# Substitutions in a helical minibinder against a DUF1905 protein

The target was a DUF1905 domain-containing protein from Flavobacteriia: MKDKQIYDFSAVIERLDGDWAWDFVEVPPSIVEEIRTKKWKRLCVALEELTAHSCALLPLSEGRRGIMISQARQKELGIFLGAWIHLRVWEDQSKYGMPVPKELQELFEFDPAIEAAFEKLLPGRRRNYLHHIASAKTEATRTKRVLKLLKDLGIESVG

The starting design was a 64-residue minibinder: SLEAREEAINRFFRAANRELNREARRKGARTMEEGVEPEDVRLVYKYKRIFEEKFRQMKREAAQ

This is the structural model for those sequences.
Amino acid sequence: MKDKQIYDFSAVIERLDGDWAWDFVEVPPSIVEEIRTKKWKRLCVALEELTAHSCALLPLSEGRRGIMISQARQKELGIFLGAWIHLRVWEDQSKYGMPVPKELQELFEFDPAIEAAFEKLLPGRRRNYLHHIASAKTEATRTKRVLKLLKDLGIESVG
Amino acid sequence: SLEAREEAINRFFRAANRELNREARRKGARTMEEGVEPEDVRLVYKYKRIFEEKFRQMKREAAQ
């Protein structure tokens, strides 16, 4: 049985001083150390009762870490700068940090070697391809974008 | 299942062919060759052949 570790804490919404105009909560240092030791790359974060979303820890000064709280999320909760919120965090175990479009998922299931090639791309490149494919409005356009991905992956023959 | 995999690939390439036809019609082309980028046509047929061969291989291995 695999344990799914969830950390929960309450924190105040702060605004980063300086050039940026976005809000964050600081993650307690003990939780930051747990995350570092476990080598989690991305987190799922649930703010209060909202549906969880994926993010990376935000670097703050002197080794501290935070979680960015978007204006959209604050509006959804009816809160603002200085509010206390409750957070639950756990490892984001989704393979790529966003959904795989249906047309590409079908090919991954058809031939796992295609997914293996896709996995060799740097994580940012993978997310860019997934976003590009997903942004197409029609199945037909998405299939065209998937074929271009196969070409970029160098898929030239059956293995 | 192999049947489900085959249907998925058939669905995929039916959609790819619809895109080629849509591209030709949008440009008012008299022929597919006039209205569709040659690279787009080549990619569709290239990968159709590759996946068909892979599927035949899967069927052969499943029969063993």

The site combined a nonpolar surface, formed by target residues L107, F110, I114, V146, L147 and L150, with a charged rim that included E106, E139, K144, K151 and E156. Both binder helices lay against it. Throughout, residues numbered above 100 belong to the target, and the rest to the binder.

All structures and binding effects were computed, and would need confirming by experiment.

## Step 1: D40L

Leucine replaced D40, a helix 2 residue that formed a salt bridge with target K144. Predicted binding worsened. The variant could not be placed reliably on the target, perhaps because leucine offered the lysine no countercharge. D40 was kept.

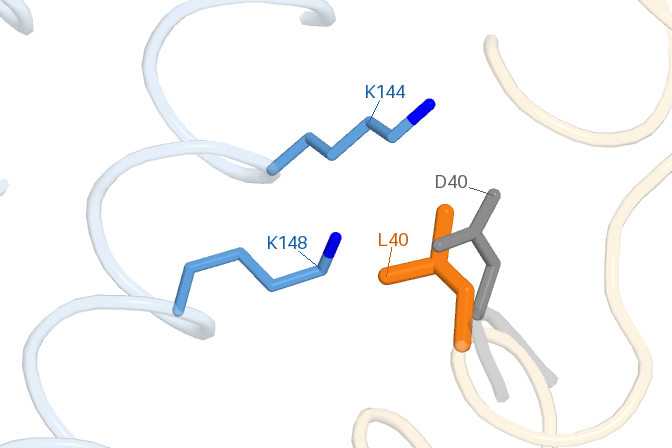
D40L overlaid on the earlier pose, with the old side chain gray, the new one orange and target K144 and K148 blue. Only one of the repeated predictions is pictured each time, with dashes for its possible hydrogen bonds; the text follows the consensus of the predictions, so the two can differ.

## Step 2: F51M

F51, on helix 2, lay against target L107, F110, I114 and L150. Given methionine there, the variant was expected to far surpass the starting design in binding.

M51 touched only F110 and I114. Elsewhere, D40 settled against K144 and V44 reached L147, while E19 and E23 lost contact with K144. A flexible chain in place of a rigid ring may have let helix 2 seat more comfortably. This variant became the working design.

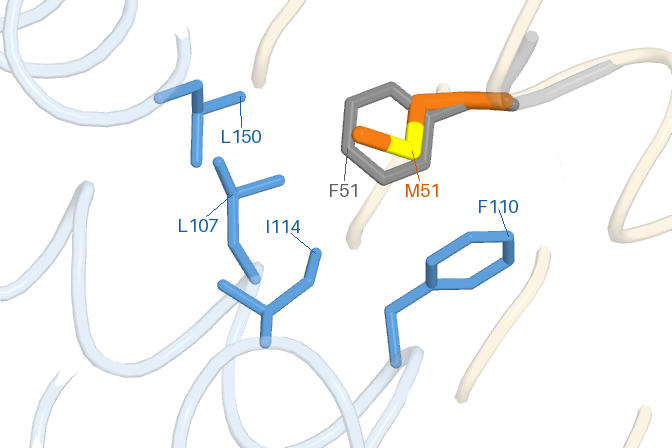
F51M beside target L107, F110, I114 and L150.

## Step 3: F12K

Lysine replaced F12 of helix 1, whose ring sat among target E103, L107, T143, V146 and L147. Checked computationally, the substitution looked like a severe downgrade. No dependable binding arrangement emerged, plausibly because burying a charge in a largely nonpolar pocket is costly. F12 stayed.

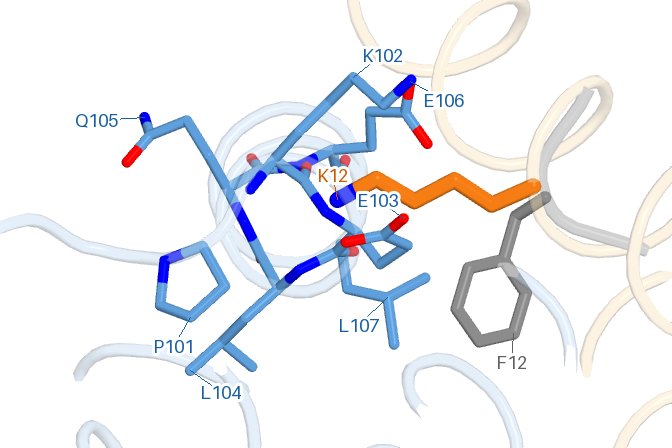
F12K overlaid on the earlier pose, with target residues P101 through L107.

## Step 4: I50H

I50, on helix 2, rested against the target loop at E156 and S157. Introducing histidine greatly loosened the working design's predicted grip. The variant's position was uncertain; a flat, polar ring may have been a poor substitute for branched hydrocarbon against this loop. Isoleucine was retained.

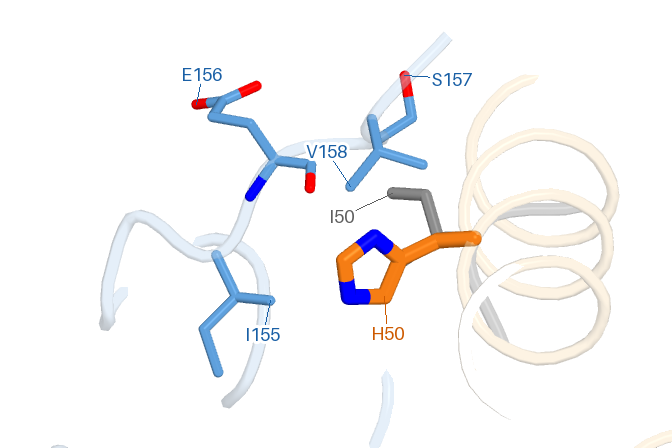
I50H beside target I155, E156, S157 and V158.

## Step 5: R5M

R5, early in helix 1, leaned on target F110. With methionine in its place, binding was predicted to be much poorer.

M5 only grazed E109. E19 and E23 regained K144 and I50 reached V158, but M51 lost I114 and K54 lost its salt bridge to D111. Arginine may have helped hold this end of the binder over F110, and it was kept.

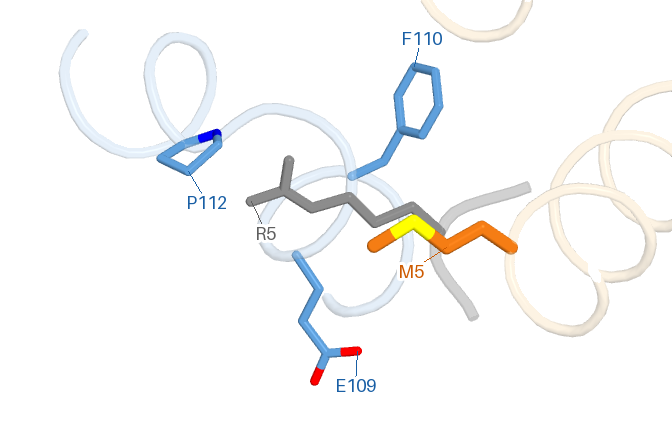
R5M beside target E109, F110 and P112.

## Step 6: K54W

Tryptophan replaced K54 of helix 2, which touched target F110, D111 and V158 and paired its charge with D111. The prediction flagged the variant as probably far looser than the working design. It had no well-defined placement. Lost charge pairing and added bulk could both have contributed, and K54 remained.

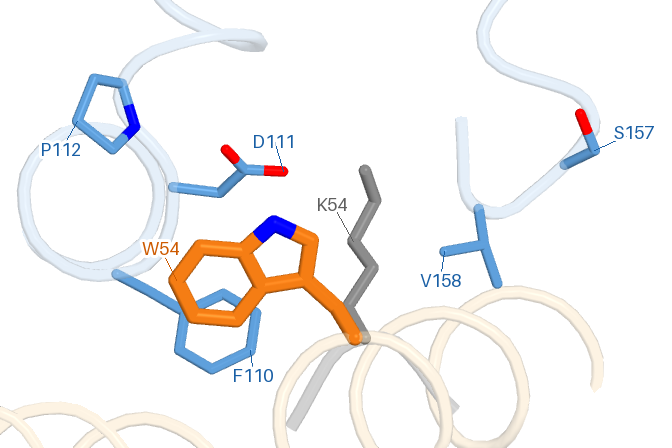
K54W overlaid on the earlier pose, with target F110, D111, P112, S157 and V158.

## Step 7: F12N

Asparagine replaced the F12 ring that bridged the target helices carrying L107 and L147. Modelled binding worsened sharply. The complex could not be placed with confidence. Since asparagine is neutral, the result suggested that losing nonpolar bulk was damaging even without a buried charge. F12 was retained.

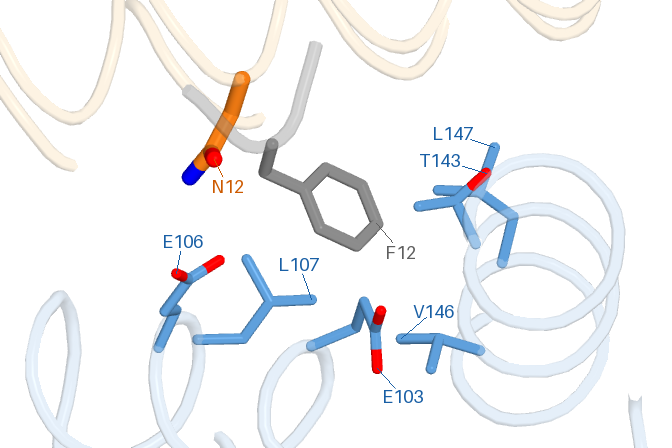
F12N overlaid on the earlier pose, with target E103, E106, L107, T143, V146 and L147.

## Step 8: I50L

I50, in contact with target E156 and S157, was exchanged for its isomer leucine. The variant was expected to fall far short of the working design in binding.

There was no trustworthy arrangement from which to read contacts. Taken with I50H, the result suggested that hydrophobicity alone was insufficient and that isoleucine's branching near the backbone mattered. I50 stayed.

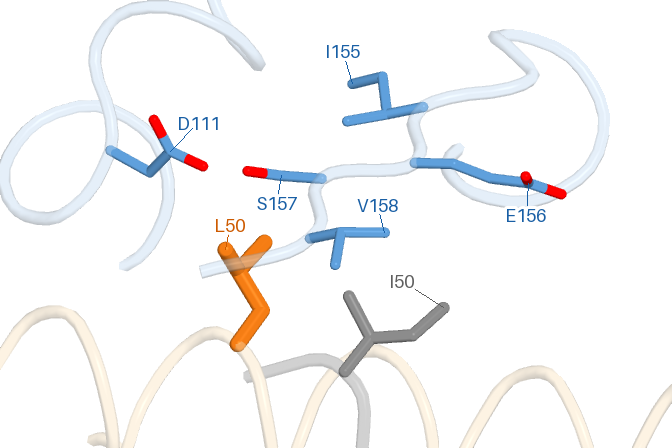
I50L beside target D111 and I155 through V158.

## Step 9: K46E

Glutamate reversed the charge of K46, which reached from helix 2 to form a salt bridge with target E156. In the computed comparison, this looked like a downgrade.

E46 made no lasting target contact, and E53 and K54 both lost V158. Repulsion from E156 may have eased the target loop away. The lysine was kept.

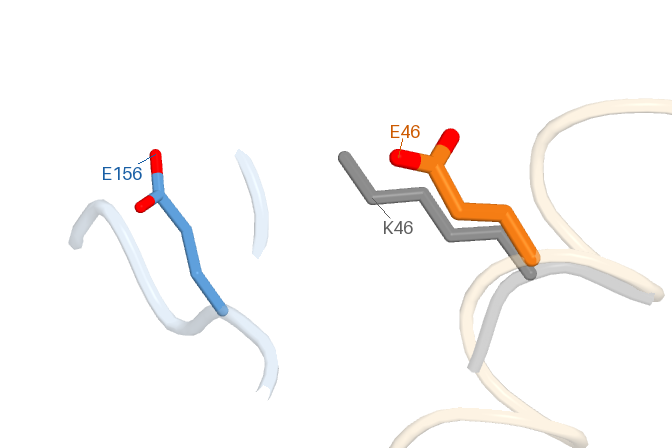
K46E beside target E156.

## Step 10: F12Y

Tyrosine added a hydroxyl to F12, within the pocket lined by target L107, V146 and L147. This addition greatly weakened the working design's modelled hold.

No reliable bound structure resulted. The pocket may have lacked room or a hydrogen-bond partner for the hydroxyl. Lysine, asparagine and tyrosine all brought polarity to this position, and phenylalanine was kept over each.

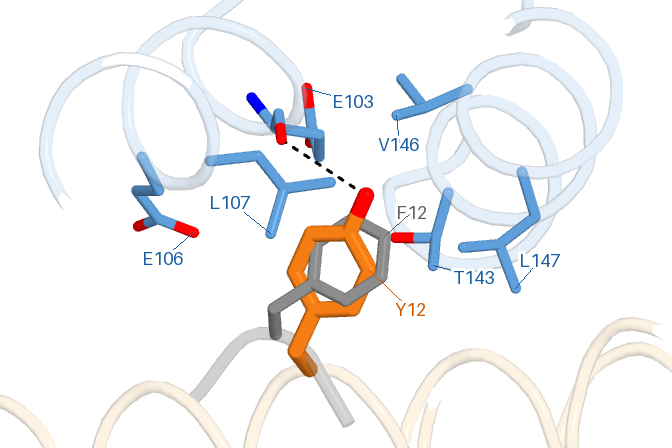
F12Y among target E103, E106, L107, T143, V146 and L147.

## Step 11: E19A

E19, on helix 1, touched target A140. If it was shortened to alanine, binding was predicted to be better.

A19 lay against both E139 and A140, and E23 also reached A140, although F12 lost T143 and E39 lost its salt bridge to K151. Removing an acid near E139 may have relieved repulsion and allowed a closer approach. E19A joined F51M in the working design.

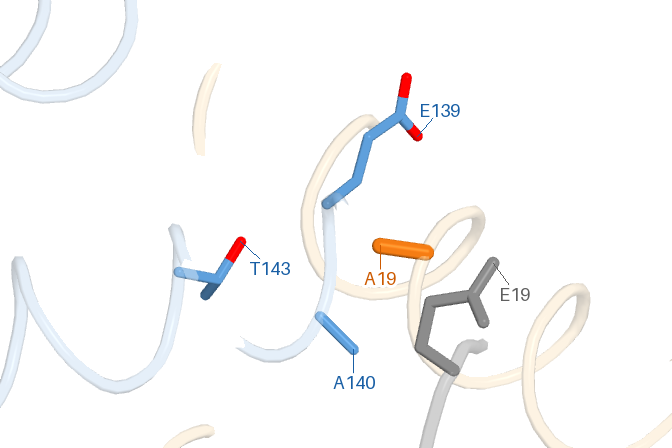
E19A beside target E139, A140 and T143.

## Step 12: V44Y

Tyrosine replaced V44, a helix 2 residue resting on target L147. The prediction marked this variant as probably tighter than the working design.

Y44 itself only brushed L147, but binder L20 now met A140 and K144, and E23 recovered its salt bridge with K144. The benefit was possibly indirect, with the larger ring adjusting how helix 1 was presented. V44Y was carried forward.

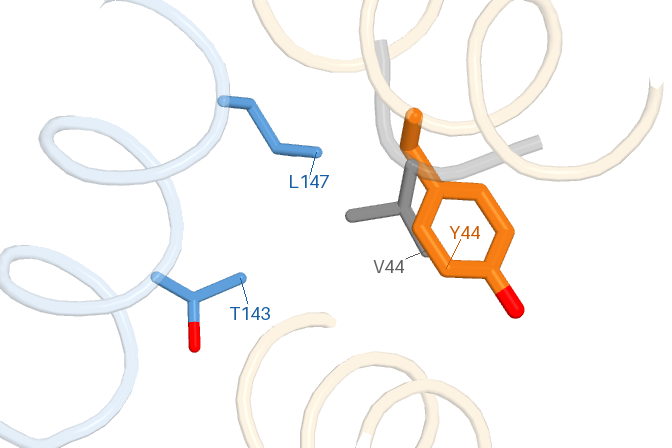
V44Y beside target T143 and L147.

## Step 13: E37Y

E37, in the binder's connecting loop, formed a salt bridge with target K144. With tyrosine there, predicted binding held about level.

Y37 found no consistent partner, and L43 lost K148. The missing bridge may have been dispensable because E23 and D40 also paired with K144. The substitution was not adopted.

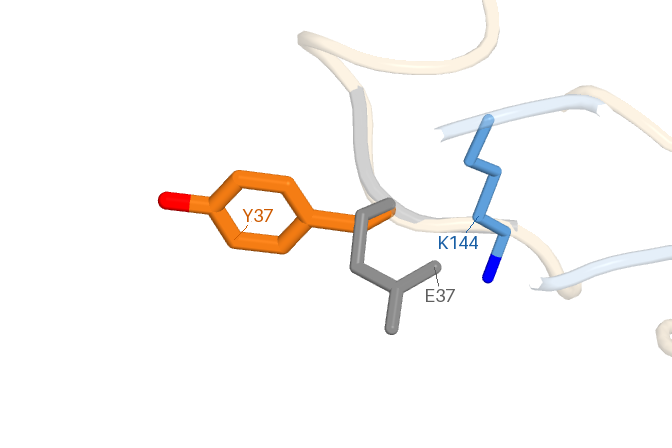
E37Y beside target K144.

## Step 14: M51W

M51 nestled against target F110 and I114. Given tryptophan instead, the variant was expected to bind less well than the working design.

W51 kept only F110. K54 gained contact with D111 as M58 lost it, and Y47 no longer rested on K151. As with phenylalanine, a rigid ring seemed to fit here less well than methionine, which stayed.

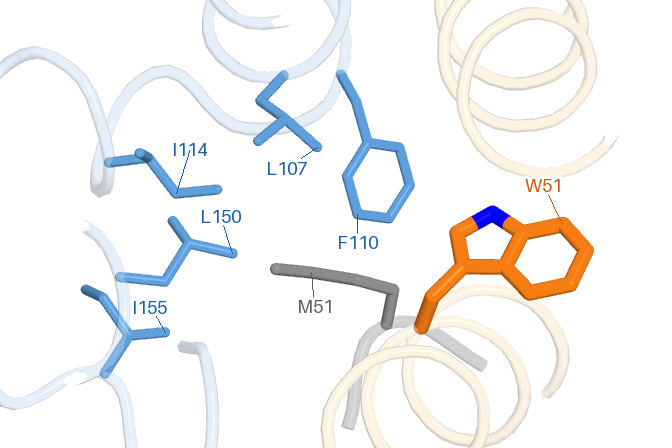
M51W among target L107, F110, I114, L150 and I155.

## Step 15: R42E

Glutamate replaced R42 of helix 2, whose positive charge sat close to that of target K151. By computation, the exchange made little difference.

E42 formed no persistent target contact. The original repulsion may have been weak, as is common between charges screened by water. R42 remained.

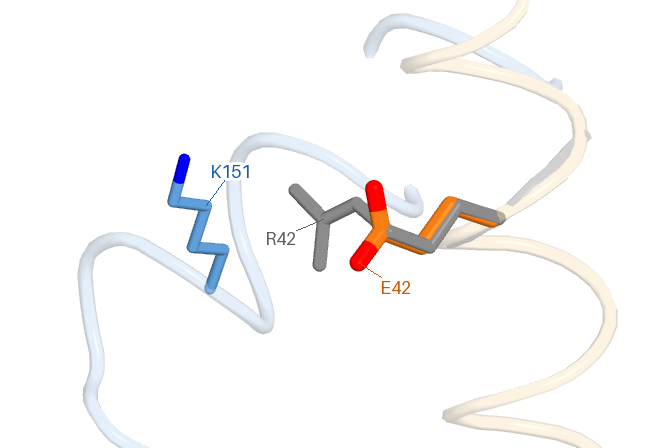
R42E beside target K151.

## Step 16: Y47H

Y47, on helix 2, lay against target L147, L150, K151 and I155 and hydrogen-bonded to the backbone of the last three. Substituting histidine left the predicted grip essentially unchanged.

H47 still touched L147, L150 and K151, without the hydrogen bonds, and K46 lost its salt bridge to E156. Closer contact of Y44 with L147 and of I50 with I155 may have compensated. Y47 was kept.

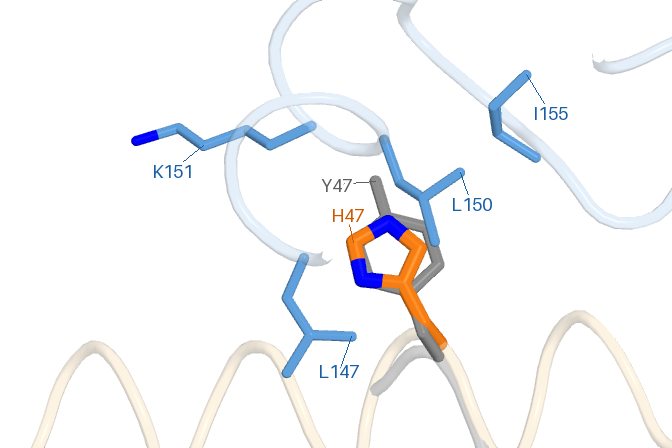
Y47H beside target L147, L150, K151 and I155.

## F51M, E19A and V44Y together

The best design of the series carried these three substitutions and was predicted to bind far better than the start, with a confidently modelled interface. Its sequence was: SLEAREEAINRFFRAANRALNREARRKGARTMEEGVEPEDVRLYYKYKRIMEEKFRQMKREAAQ

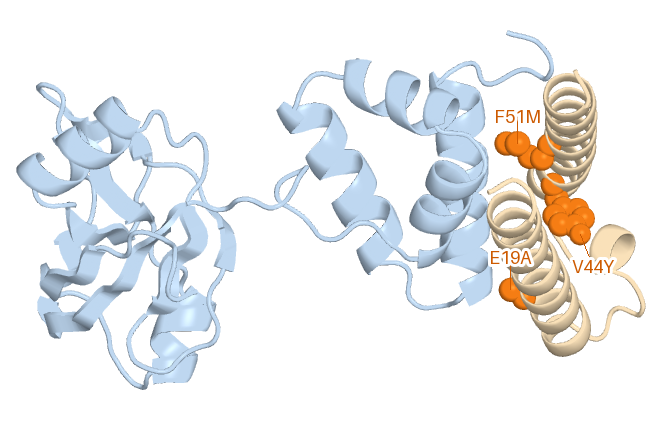
The final complex, with the target pale blue, the binder pale orange and the side chains of A19, Y44 and M51 as orange spheres.

## What the target wanted from a binder

On the nonpolar surface, the predictions favored phenylalanine at binder position 12, between target L107 and L147, and flexible methionine at 51, against F110 and I114. They also favored isoleucine at 50, beside the target loop. Polar groups at 12 and aromatic rings at 51 were best avoided, and even the conservative F12Y and I50L carried large predicted costs.

At the rim, the predictions favored arginine at 5 over F110 and complementary charges elsewhere: D40 for target K144, K46 for E156 and K54 for D111. Small, neutral alanine suited position 19 near E139, and tyrosine was preferred to valine at 44 despite little direct contact. Positions 37, 42 and 47 each tolerated the one alternative tried, so a modelled salt bridge or hydrogen bond did not by itself mark a residue as essential.